Engineer: The target is transcription factor Pcc1 from Euryarchaeota: MMHEAIFTFETPDTGVIVRSLLPEAETDGAGRSWGTITETSESSFEIRIRAEDLTALRAALNTWLRLVQIAEEMVQTTKKAGRTNE

The starting design is a 66-residue minibinder: NFYEDVIREFRERRDEAIELSEKQMSEEFAALKAEAERQIDELEASGEPVVISASLYLPDKALLNQ

How does it sit?

Analyst: Its first two helices lie against the target's helices, while its strand pairs with the target's from Glu4 to Glu10. All structures and outcomes here are computed, not measured.

Engineer: Binder Ser53 rests on target Ile6. What does Ser53 to Asp do?

Analyst: Predicted binding is essentially unchanged. Asp keeps that contact, suggesting the site tolerates charge. The parent, our best design so far, changes only when a mutant outranks it.

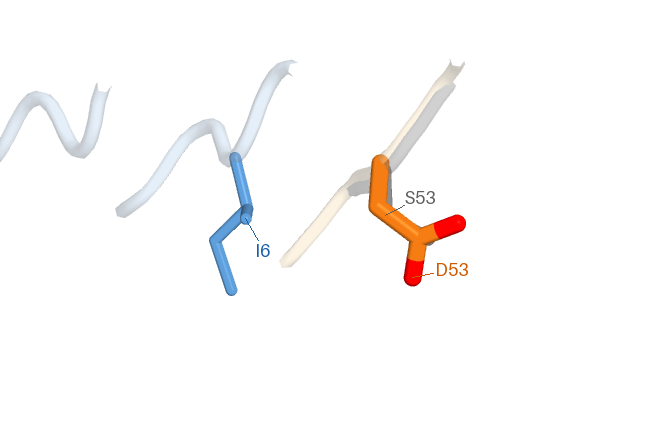
Ser53 to Asp beside target Ile6, with the old side chain gray, the new one orange and the target blue. The close-ups each come from a single predicted structure, whose polar contacts are dashed; the text counts only contacts that most of the models share.

Engineer: What about Ser21 to Thr, Phe29 to Leu and Ala36 to Leu?

Analyst: Ser21's backbone bonds to target Arg66, Phe29 nestles among target Phe9, Leu65, Val68 and Gln69, and Ala36 meets target Phe7. The mutant ranks worse. Leu29 retains only Gln69 and Thr21 loses the hydrogen bond; either could contribute.

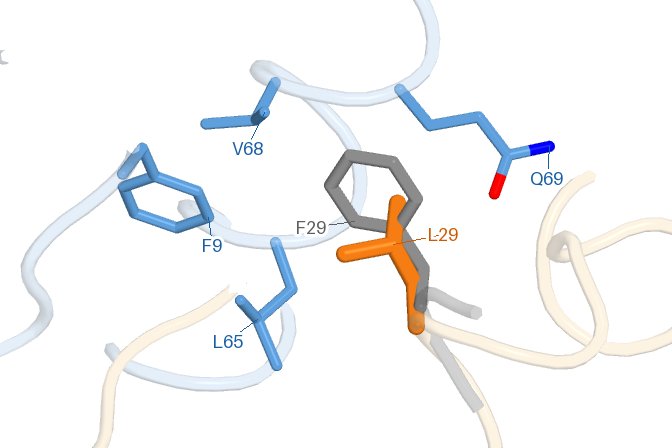
Phe29 to Leu, with target Phe9, Leu65, Val68 and Gln69.

Engineer: And Ile52 to His, Asp60 to Tyr and Lys61 to Ile?

Analyst: Ile52 touches target Ala5, Asp60 forms a salt bridge with target Lys79, and Lys61 grazes target Gln76. Predicted binding is weaker. His52 meets target Phe7 instead, and the other two make no lasting contact. Burying a polar ring or losing the bridge may be responsible.

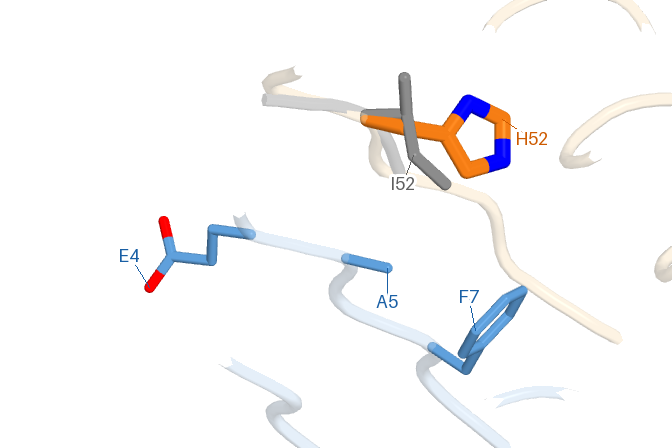
Ile52 to His, with target Glu4, Ala5 and Phe7.

Engineer: Binder Ile52 also pairs its backbone with target Glu4 and Ile6. How does Ile52 to Trp fare alone?

Analyst: It underperforms in silico. Trp reaches target Ala5 and Phe7 but loses the Glu4 bond, so its bulk probably disturbs strand pairing.

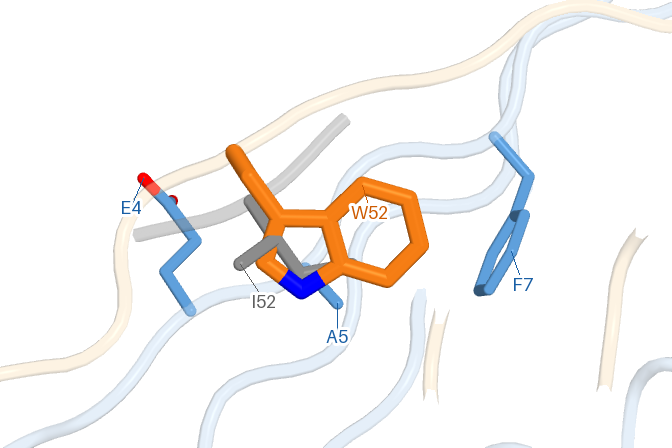
Ile52 to Trp, with target Glu4, Ala5 and Phe7.

Engineer: Take Phe10 to Arg, Lys23 to Gly and Phe29 to Glu.

Analyst: Phe10 covers a patch including target Leu21, Ile70, Ala71 and Met74. Lys23 skims target Arg66, and Phe29 occupies its hydrophobic pocket. This combination is expected to hurt. Arg10 merely brushes Met74, while Glu29 holds target Gln69 but sits near like-charged Glu72. Charges likely suit neither patch, and glycine may also loosen the helix.

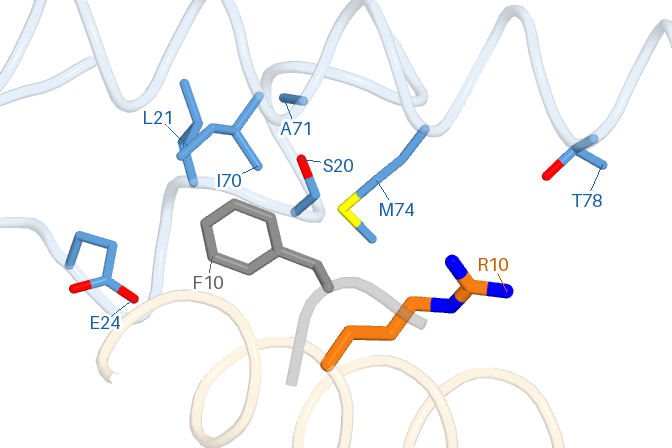
Phe10 to Arg, with target Leu21, Glu24, Ile70, Ala71 and Met74.

Engineer: What of Ala36 to Val, Ser53 to His and Ala54 to Leu? Both alanines touch target Phe7, and the serine target Ile6.

Analyst: That mutant ranks worse. Those contacts persist and Val36 adds target Leu61, but binder Ile52 and Ser55 lose their packing against the target strand. Crowding is a plausible cause.

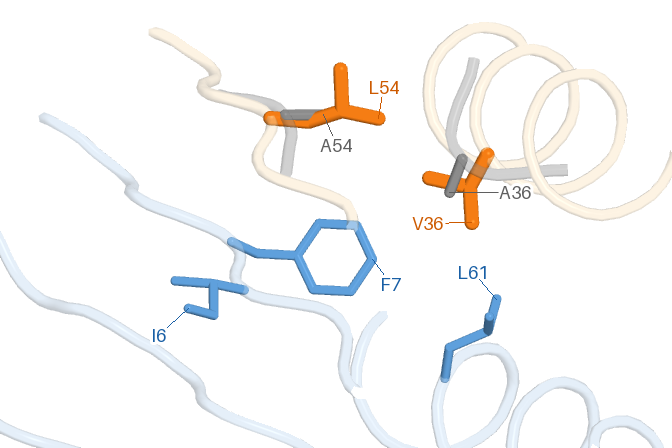
Ala54 to Leu and Ala36 to Val, with target Ile6, Phe7 and Leu61.

Engineer: Binder Glu9 lies against target Met74. What happens with Glu9 to Arg?

Analyst: Predicted binding is improved, and this becomes the parent. Arg keeps Met74, reaches target Thr77 and hydrogen-bonds to Thr78. Its length and hydrogen-bond donors probably suit this stretch of helix.

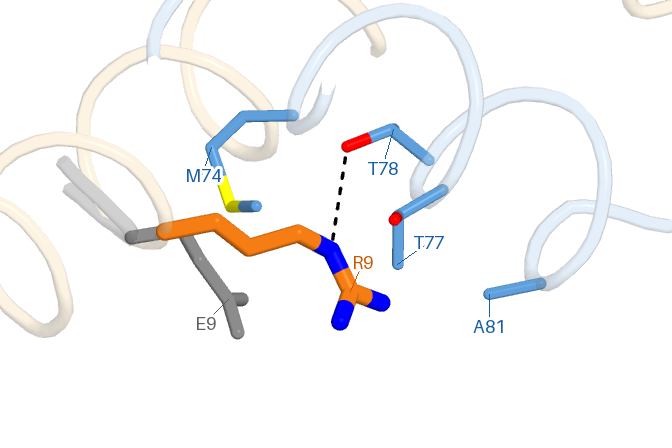
Glu9 to Arg, with target Met74, Thr77, Thr78 and Ala81.

Engineer: Binder Asp60 bridges to target Lys79 but also sits near target Asp13. What about Asp60 to Glu?

Analyst: It ranks about level, so the parent stays. Glu loses the bridge and only grazes target Pro12, hinting that the bridge contributes little.

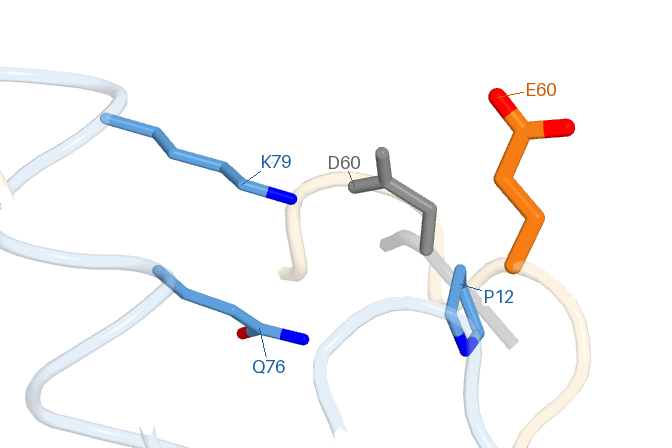
Asp60 to Glu, with target Pro12, Gln76 and Lys79.

Engineer: Consider Arg13 to Asn, Phe29 to Met and Asp60 to Leu.

Analyst: Arg13 leans on target Ile70 and Met74, Phe29 has its pocket, and Asp60 its bridge. The mutant outperforms the parent in silico, and all three replacements carry forward. Asn13 keeps Met74, Met29 keeps the pocket contacts, and Leu60 settles on target Gln69 and Glu72, with binder Leu63 packing nearby. That added packing may explain the gain, but no replacement is isolated.

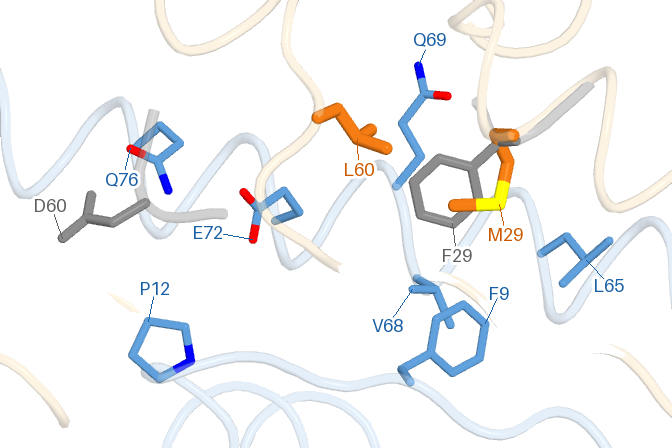
Phe29 to Met and Asp60 to Leu, with target Phe9, Leu65, Val68, Gln69 and Glu72.

Engineer: How about Val6 to Leu, Met29 to Phe and Tyr57 to Val?

Analyst: Val6 fits among target Val16, Met74, Val75 and Thr78, Met29 fills the pocket, and Tyr57 covers target Glu10. Predicted binding is far weaker. Leu6 retains only Met74, and Val57 scarcely reaches Glu10. Phe29 makes the same contacts as Met, so the other two are likelier causes.

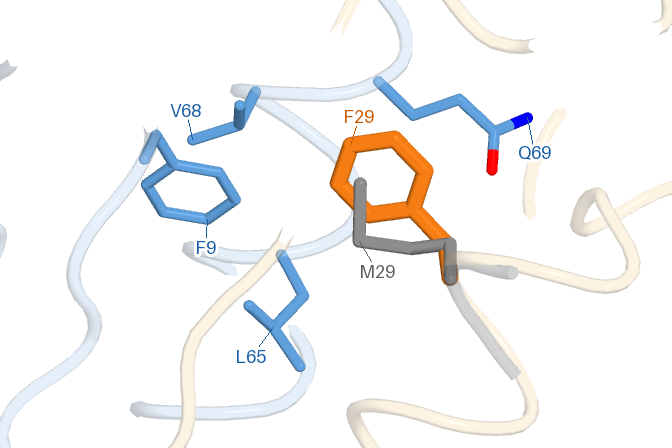
Met29 to Phe, with target Phe9, Leu65, Val68 and Gln69.

Engineer: Binder Ile18 contacts target Arg66, Leu67 and Ile70. What does Ile18 to Phe do?

Analyst: It ranks better and becomes the parent. Phe keeps those neighbours, adds target Thr63 and bonds through its backbone to Arg66. The broad ring seems to cover this surface more fully.

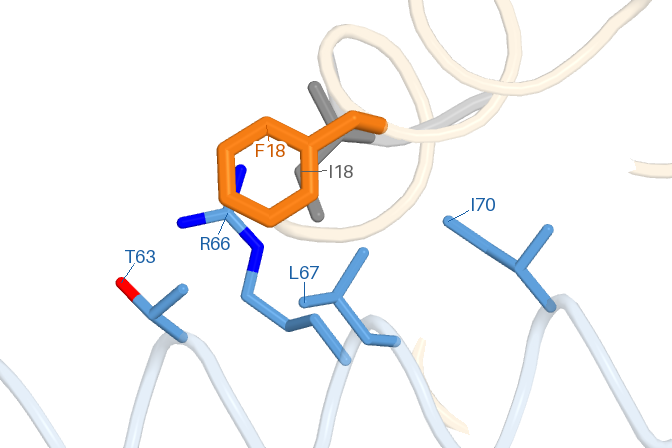
Ile18 to Phe, with target Thr63, Arg66, Leu67 and Ile70.

Engineer: And Gln24 to Ser, where the binder's backbone bonds to target Gln69?

Analyst: Predicted binding is about the same, and Gln stays. Ser preserves the bond, which presumably needs no particular side chain.

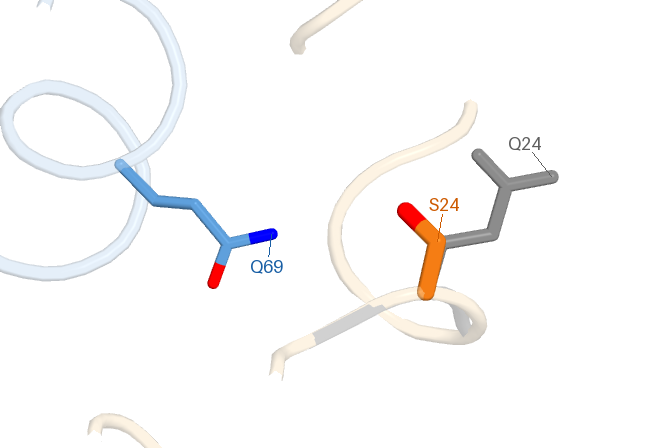
Gln24 to Ser, with target Gln69.

Engineer: Binder Leu56 pairs with target Thr8 and Glu10 and rests on Phe9. How does Leu56 to Phe compare?

Analyst: It ranks far worse. Its own contacts survive, but binder Met29 loses target Phe9. The ring may crowd that pocket, though the contacts hardly explain so large a drop.

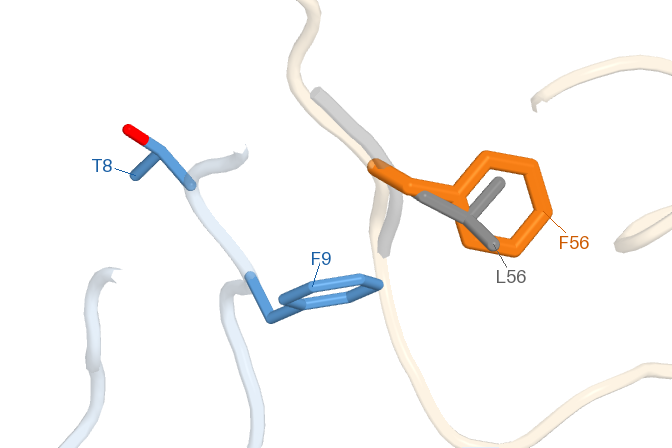
Leu56 to Phe, with target Thr8 and Phe9.

Engineer: Binder Glu22 forms a salt bridge with target Arg66. What about Glu22 to Arg?

Analyst: Predicted binding is sharply reduced. Arg pairs with target Glu73 instead, the binder shifts, and its Phe2 leaves target Thr78 and Lys79. Repulsion from Arg66 probably helps displace the helix.

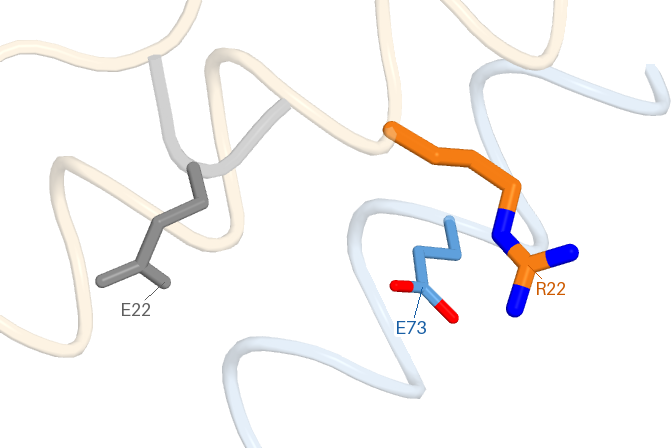
Glu22 to Arg beside target Glu73, with the old binder overlaid on the new pose.

Engineer: Take Val6 to Ala, Ser21 to Ala and Glu37 to Leu.

Analyst: Val6 sits in its cluster around target Val75, Ser21 hydrogen-bonds to target Arg66, and Glu37 bridges to target Arg58. The mutant underperforms in silico by a wide margin. Ala6 loses target Val16 and Met74, while Ala21 and Leu37 trade polar bonds for packing. Any of these could matter.

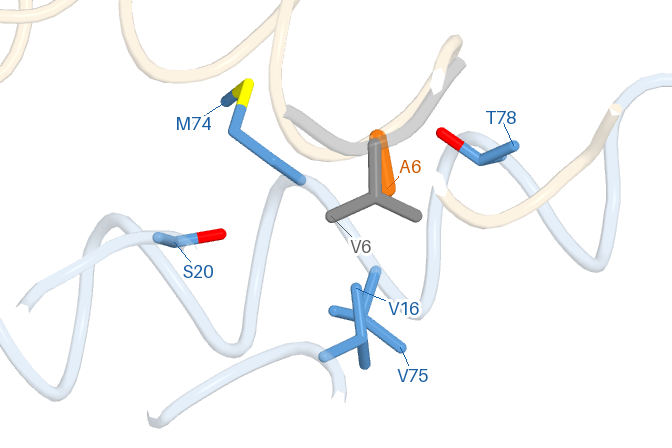
Val6 to Ala, with target Val16, Ser20, Met74, Val75 and Thr78.

Engineer: What does Leu56 to Lys do, at that strand position over target Phe9?

Analyst: Predicted binding is roughly unchanged, so Leu stays. Lys keeps the pairing and the Phe9 contact. Binder Met29 loses Phe9 here too, so that loss alone cannot explain the Phe56 result. A flexible chain may fit where a rigid ring cannot.

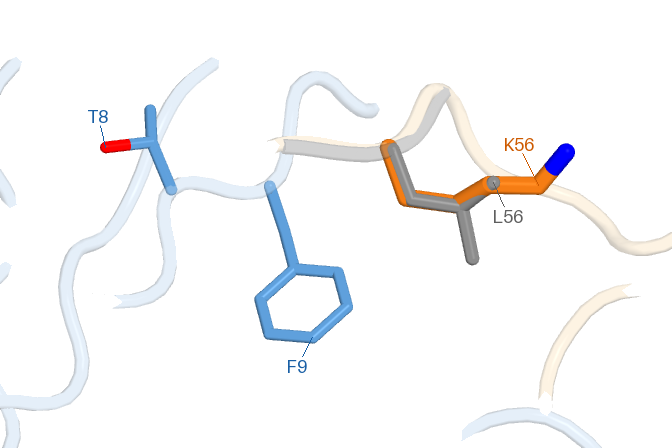
Leu56 to Lys, with target Thr8 and Phe9.

Engineer: Which design ranks highest overall?

Analyst: The one carrying Glu9 to Arg, Arg13 to Asn, Ile18 to Phe, Phe29 to Met and Asp60 to Leu. It ranks far better than the start, with a confidently predicted interface: NFYEDVIRRFRENRDEAFELSEKQMSEEMAALKAEAERQIDELEASGEPVVISASLYLPLKALLNQ

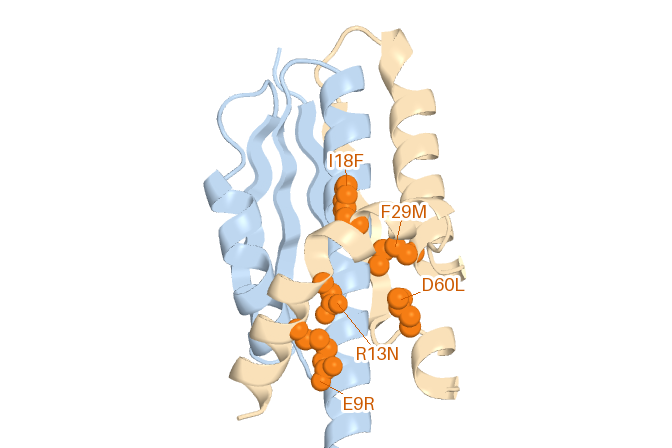
The final complex, with the target pale blue, the binder pale orange and side chains that differ from the start as orange spheres.

Engineer: What does this target want from a binder?

Analyst: Along the binder's first helix, the predictions favor a long hydrogen-bond donor at 9, an aromatic ring at 18 and an acid at 22 facing target Arg66. Evidence from combined replacements is less certain, but points to Val at 6, Phe at 10, Met or Phe at 29 and Leu at 60. The modelled interface also keeps binder Glu37, Asp41 and Glu44 around target Arg58.

The binder's strand should keep its backbone pairing, with Ile at 52 and Leu or Lys at 56. The predictions argue against bulky rings at those two positions, a positive charge at 22 and, more tentatively, charges at 10 and 29 or larger side chains around target Phe7.